The target is an ATP-binding protein from Planococcaceae.

Target sequence: MLTLENFRLEEQTAVGAKQLNVLKELTWIEECFTLIMMGPTGVGKTHLSTALGIHAIEKGHQVSFISMDRLIYVLKTKDYTAKSKTRYKRIVKSDLIIIDDVMYMAYEPQEAHLFFQFIYELYDQAAFILTSNKGPGEWGKFLGDPTLTTAILDRLLHRSEILTFSEEQDSIRMKYRQTLFTTTGVES

Starting minibinder: MSRKKRIRGIILLILAALILLNAYIRELAKTSDPKKRKEIKKKIKEIEKILEYLIKQLIEEISK

Predicted starting complex, target first:
């Protein structure tokens, strides 16, 4: 049972108590916020994303949970099967879309293009939670101009939209967290 | 669309474009035909331009 009440703040450093309380207010869903949770498996990403999704359902929001692999399958087949078309329609009607394991495996260019188009159509109509077992550095290494882009991307990846979970042996480090977007990009 | 919403949308698009860039970089590593490698390199440059555009838009929104 993965609830917000069961979430152990002391076993991770990605989110603090103030940030969690702001997430519980769910105003970020109405603003179409995106939360990106990064870190290895077993460090609280799945617990937090699931708990927030359940909490949003309890508060009357329409929520979709789907793995990246399943989402890609739906996107590839939505024009060919009634089942995929129906699932796609449910996803695009959601207030919150939780996509698990975004970089679990490599994607073919066509698949990645379908995902980009999906995000492009929905980024201003729904809130998202994305989870990844890849850290911020792995995301940034693929940019073509390392001087300018690295400096800017480092600032972007430390914004409140991105929660980085540490490995279990470091889970109780007293590092103060990636700030949530509800701190408005300003250190309080 | 509010300023905060535009910033969040741009960040999400940047991340989706990075996934796309990674897919083409991996495709290039698997491809030995010189003609196909040239096509993939062209796609990579196009995605890099999209990323540069999105990063520029994000900086402008932050500066407002």
């Amino acid at each position: 049972m993965l609830t917000l009440e069961n979430f152990r703040l002391e076993e991770q450093t990605a989110v603090g108590a103030k940030q969690l309380n702001v997430l519980k207010e769910l105003t970020w869903i109405e603003e179409c916020f995106t939360l990106i949770m990064m870190g290895p498996t077993g460090v609280g990403k799945t617990h937090l994303s699931t708990a927030l999704g359940i909490h949003a359902i309890e508060k009357g929001h329409q929520v979709s949970f789907i793995s990246m692999d399943r989402l890609i399958y739906v996107l590839k087949t939505k024009d060919y099967t009634a089942k995929s078309k129906t699932r796609y329609k449910r996803i695009v009607k959601s207030d919150l879309i939780i996509i698990d394991d975004v970089m679990y495996m490599a994607y073919e260019p066509q698949e990645a293009h379908l995902f980009f188009q999906f995000i492009y159509e929905l980024y201003d109509q729904a809130a998202f939670i994305l989870t990844s077992n890849k850290g911020p550095g792995e995301w940034g290494k693929f940019l073509g101009d390392p001087t300018l882009t690295t400096a800017i991307l480092d600032r972007l990846l430390h914004r409140s939209e991105i929660l980085t979970f540490s490995e279990e042996q470091d889970s109780i480090r007293m590092k103060y967290r990636q700030t949530l977007f509800t701190t408005t990009g300003v250190e309080s | 669309m509010s300023r905060k919403k535009r910033i969040r949308g741009i960040i999400l698009l940047i991340l989706a474009a990075l996934i796309l860039l990674n897919a083409y970089i991996r495709e290039l590593a698997k491809t030995s035909d010189p003609k196909k490698r040239k096509e993939i390199k062209k796609k990579i440059k196009e995605i890099e331009k999209i990323l540069e555009y999105l990063i520029k838009q994000l900086i402008e929104e932050i500066s407002k």

All structures and effects on binding described here are computed predictions, and none has been measured in a laboratory.

With the starting binder as the template, what comes of swapping I to E at position 11, I to V at position 25 and R to H at position 26?

Predicted binding is greatly reduced. Binder I11 only grazes target R159 and E161, whereas E11 forms a salt bridge with R159 but sits near the negative E161. V25 and H26 keep the old contacts. Repulsion may contribute, though no swap is tested alone.

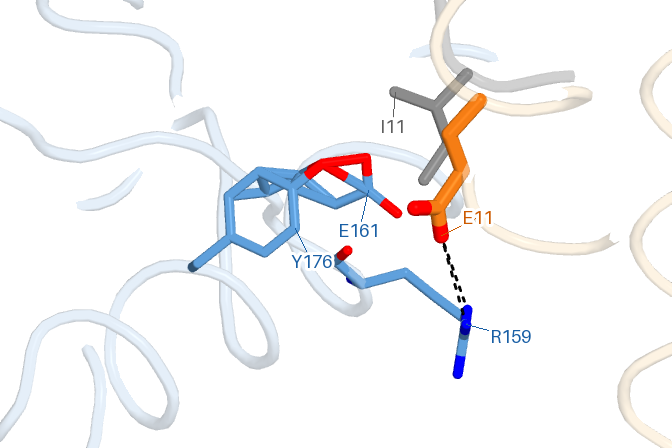
I to E at position 11, with the old side chain gray, the new one orange and target R159, E161 and Y176 blue. These views use one predicted model apiece and draw its polar contacts as dashes; the description keeps to bonds found in a majority of the models.

How does the binder fare with G to N at position 9?

The predicted effect is strongly negative. N9 rests against target Y123, which glycine hardly reaches, and binder L13 loses target I119. Possibly the added side chain keeps the first helix from seating closely.

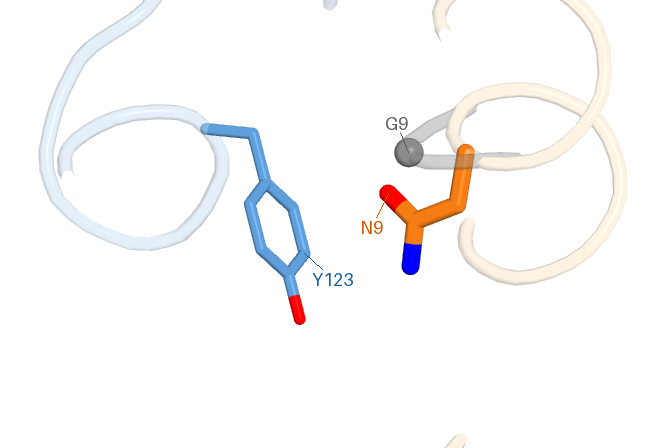
G to N at position 9, beside target Y123.

What about M to S at position 1, A to V at position 16 and A to Y at position 23?

The combination is predicted to be very damaging. In the template, M1 touches target D124, A16 lies against target F115, F116 and I119, and A23 meets target P109. This design cannot be placed reliably, so crowding at the alanine sites is only a guess.

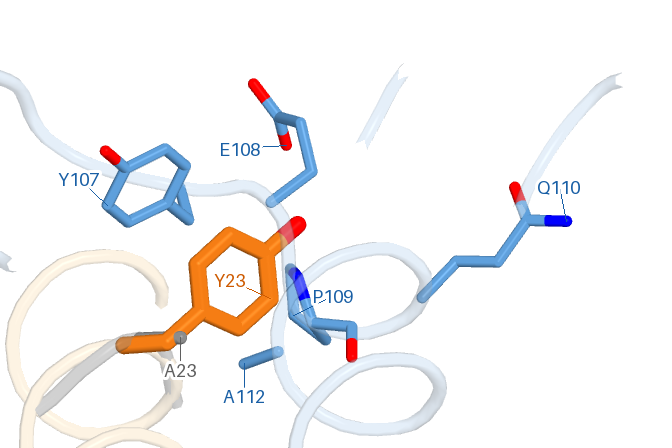
A to Y at position 23, overlaid on the template's pose, with target Y107, P109 and A112.

Does I to L at position 11 make a difference?

Predicted binding is reduced. The binder trades faint contact with target R159 and E161 for packing against target L156. That hydrophobic pairing looks reasonable, so the contacts do not explain the loss.

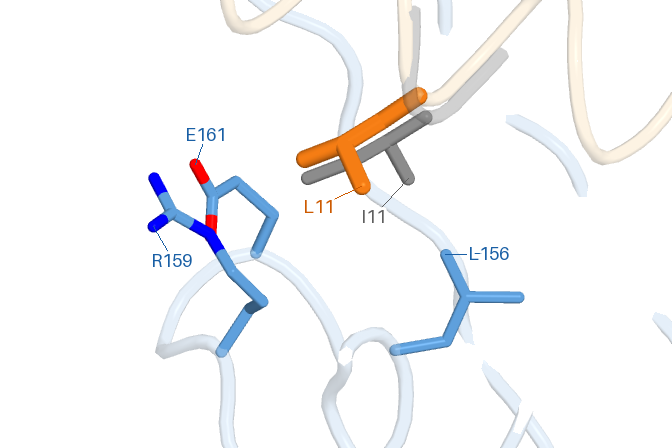
I to L at position 11, near target L156, R159 and E161.

Where does a design with K to F at position 4, A to G at position 23 and I to V at position 62 land?

It comes out far behind in the prediction. Binder position 4 still has no stable partner, and position 62 still skims target R159. G23 loses the methyl group that rests on target P109. Glycine also destabilizes helices, making it a plausible but unproven cause.

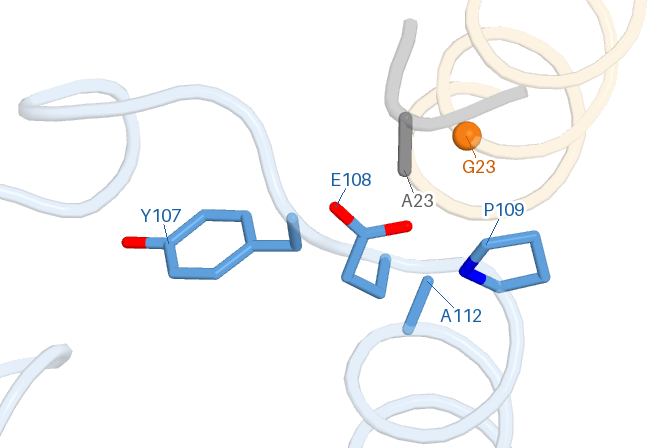
A to G at position 23, near target Y107, P109 and A112.

What follows from K to R at position 5, R to G at position 8 and I to R at position 25?

Predicted binding is greatly improved, and this design becomes the template. Binder R5 keeps target C32 and D124, while its hydrogen bond moves from the backbone of D124 to that of target E30. G8 gives up arginine's contacts with target E31 and F33 and approaches T34. R25 forms a salt bridge with target D145, where isoleucine merely brushes F142. Closer seating and charge pairing could both help, but their shares are unknown.

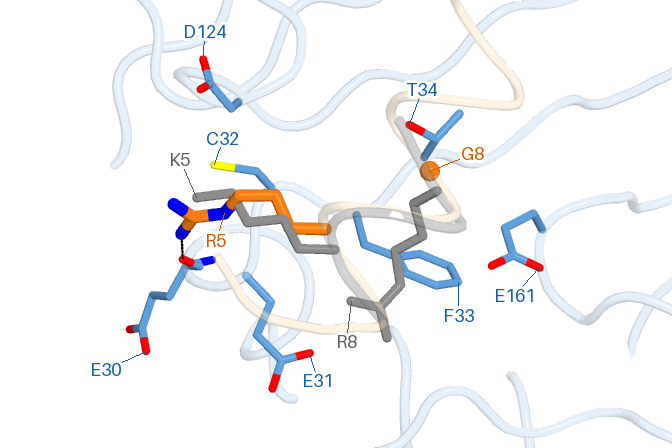
K to R at position 5 and R to G at position 8, with target E30 to T34 and D124.

How does this template respond to L to M at position 18?

The predicted effect is positive, and M18 joins the template. It keeps leucine's contacts with target L143 and I152 and adds W139, while binder I14 gains target L156. Flexible, unbranched methionine probably fits this hydrophobic patch better.

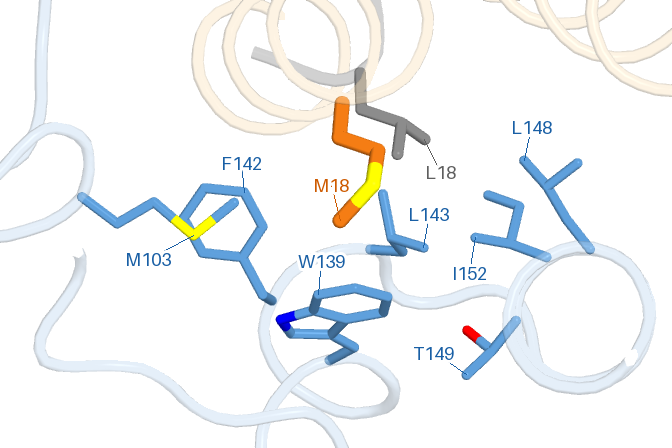
L to M at position 18, among target W139, L143 and I152.

What happens with L to F at position 12, E to S at position 27 and I to K at position 62?

Predicted binding is sharply reduced. Binder F12 gains target F115 and I119 but loses Y123. S27 removes a like-charge pairing with target E108 yet loosens contact with P109. K62 replaces packing on target R159 with a neighboring positive charge. Either the ring's bulk or the new repulsion could be costly.

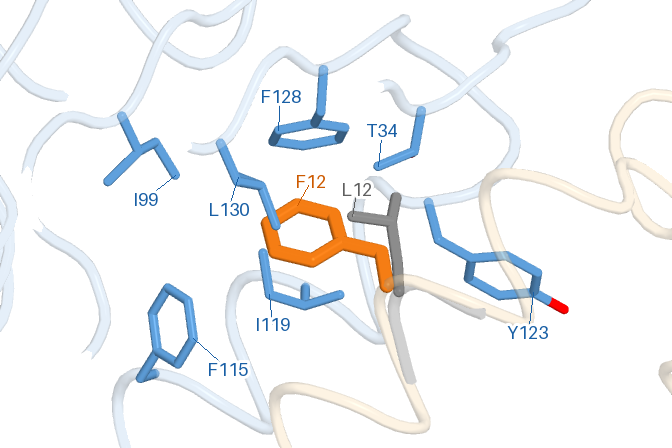
L to F at position 12, among target F115, I119, Y123 and F128.

And A to S at position 17?

Predicted binding is essentially unchanged, and the template keeps A17. Serine touches target F116 more lightly than alanine does, suggesting that this contact has some leeway.

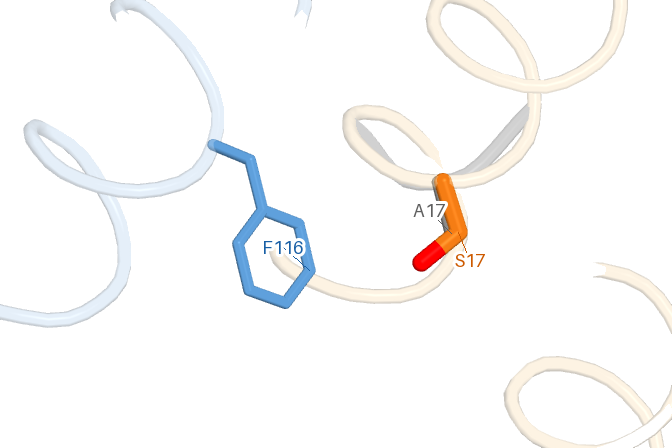
A to S at position 17, beside target F116.

What does L to W at position 13 do?

The swap is predicted to be damaging. Binder L13 nestles among target F116, I119, Y120 and Y123, but W13 retains only Y123. The broad, rigid ring apparently cannot settle where leucine does.

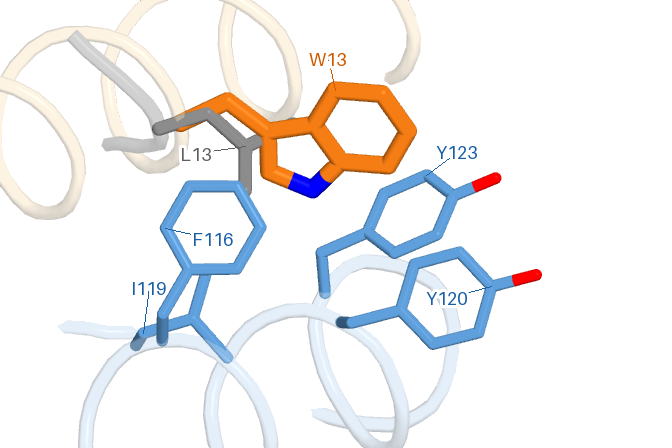
L to W at position 13, with target F116, I119, Y120 and Y123.

In the binder's second helix, what is the effect of L to A at position 58?

The design comes out behind in the prediction. L58 lightly touches target R155 and L156, while A58 grazes only L156. Binder G8, I11 and I14 also lose target contacts, so leucine may help support the first helix.

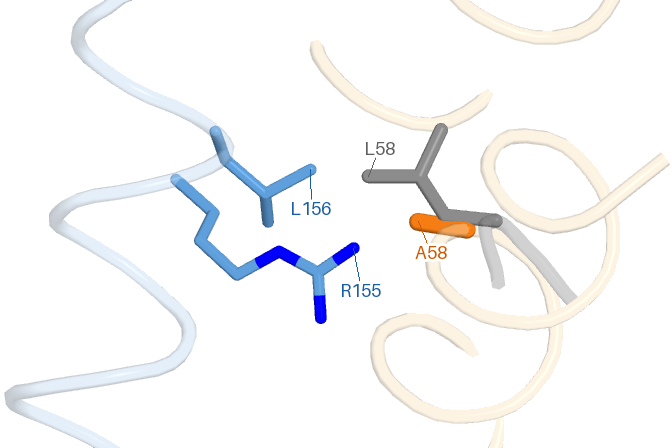
L to A at position 58, near target R155 and L156.

How do K to Y at position 4, A to N at position 23 and L to M at position 58 fare together?

Their predicted effect is strongly negative. Binder Y4 loses lysine's faint contact with target E31, N23 leaves target P109 for Y107 and A112, and M58 settles against target I152 and L156. Binder M1 and R5 both lose packing against target D124, hinting at a shifted helix, though no single swap can be blamed.

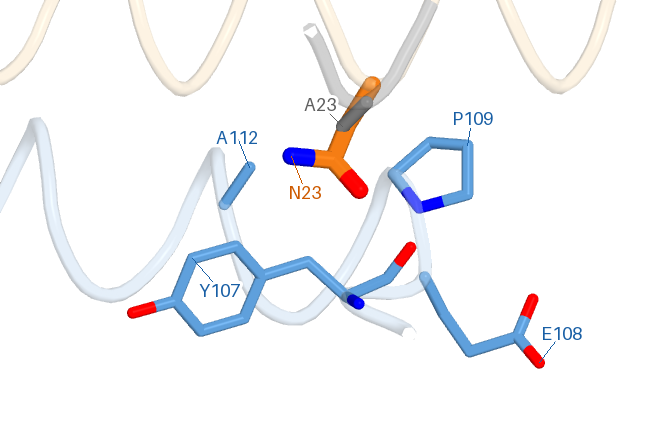
A to N at position 23, near target Y107, P109 and A112.

What if the only swap is K to M at position 4?

It is predicted to be tolerated, with no clear gain, so the template keeps K4. Methionine lies against target E31 and F33, where lysine only skims E31, but binder I14 loses target L156. New contacts need not bring a net benefit.

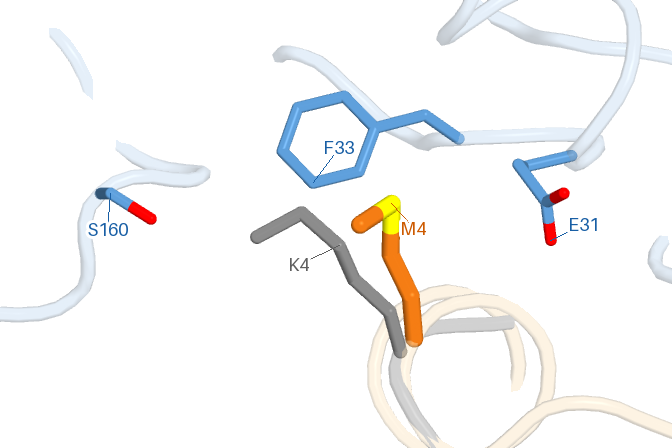
K to M at position 4, near target E31, F33 and S160.

How does a design with G to N at position 8, A to E at position 16 and E to L at position 48 compare?

It comes out far behind in the prediction. In the template, the backbone of G8 hydrogen-bonds to target T34, A16 rests against target F115, F116 and I119, and E48 sits near the like-charged target D145. The new design has no dependable placement, so its contacts are unknown. Burying glutamate among hydrophobic residues is a plausible cause, but that swap is not tested alone.

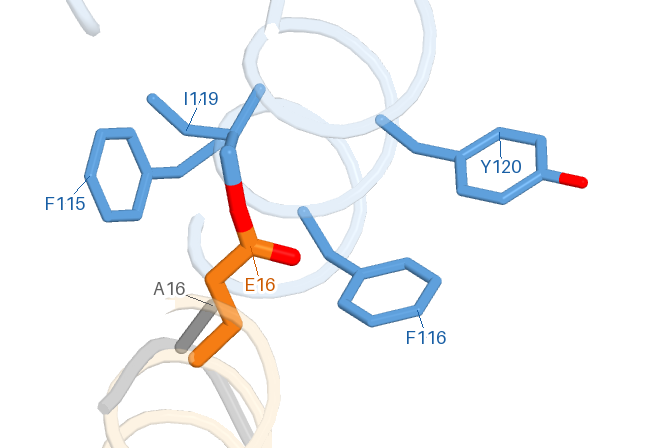
A to E at position 16, with target F115, F116, I119 and Y120.

What results from R to K at position 5, I to V at position 19 and R to K at position 25?

Predicted binding is about unchanged, and the template stays. Binder K5 keeps target C32 and D124, and K25, like R25 in this template, hydrogen-bonds to the backbone of target L143. The shorter V19 loosens contact with target V102, M103 and F142 and loses F115. These conservative swaps may each matter little, or may offset one another.

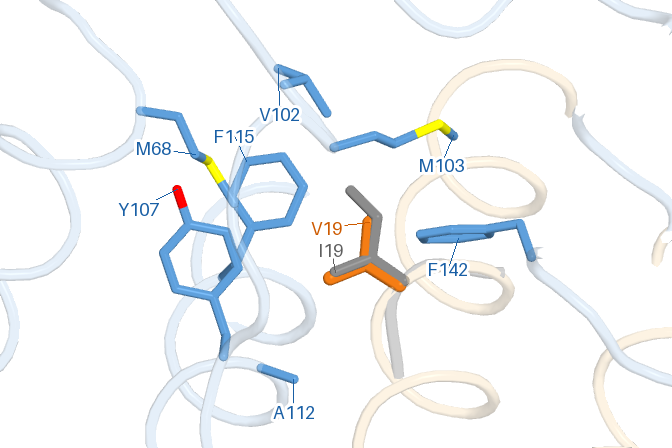
I to V at position 19, among target V102, M103, F115 and F142.

The best design overall carries K to R at position 5, R to G at position 8, L to M at position 18 and I to R at position 25. It comes out far ahead of the start in the prediction, with a confidently modelled interface.

Its sequence: MSRKRRIGGIILLILAAMILLNAYRRELAKTSDPKKRKEIKKKIKEIEKILEYLIKQLIEEISK

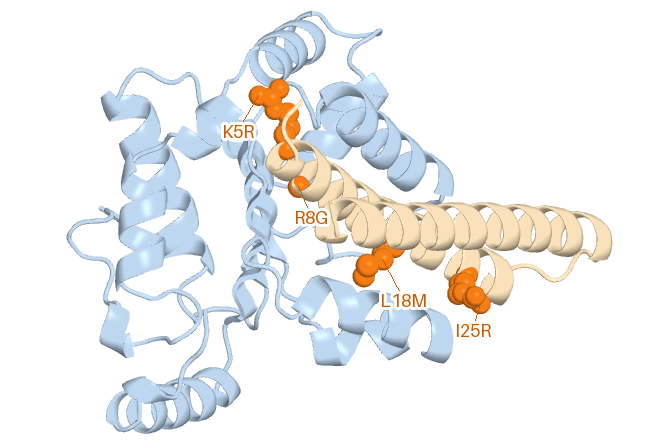
The final complex, with the target pale blue, the binder pale orange and side chains that differ from the start as orange spheres.

The predictions favor a binder whose first helix lays hydrophobic side chains of moderate size against the target. Binder L12, L13 and A16 cover the patch around target F116, I119 and Y123, while L15, M18 and I19 meet the region around target M103, W139 and F142. Single swaps support methionine over leucine at binder position 18, isoleucine over leucine at 11, glycine over asparagine at 9, leucine over tryptophan at 13, and leucine over alanine at 58.

Less certainly, since the evidence comes from combined swaps, the predictions favor glycine at binder position 8, whose backbone hydrogen-bonds to target T34, alanine at 16 and 23, and long positive side chains at 5 and 25 that reach the target's backbone. They argue against enlarging those small residues, putting glycine at 23, or placing like charges beside target E161 and R159. Binder positions 4 and 17 appear more forgiving, accepting methionine and serine respectively.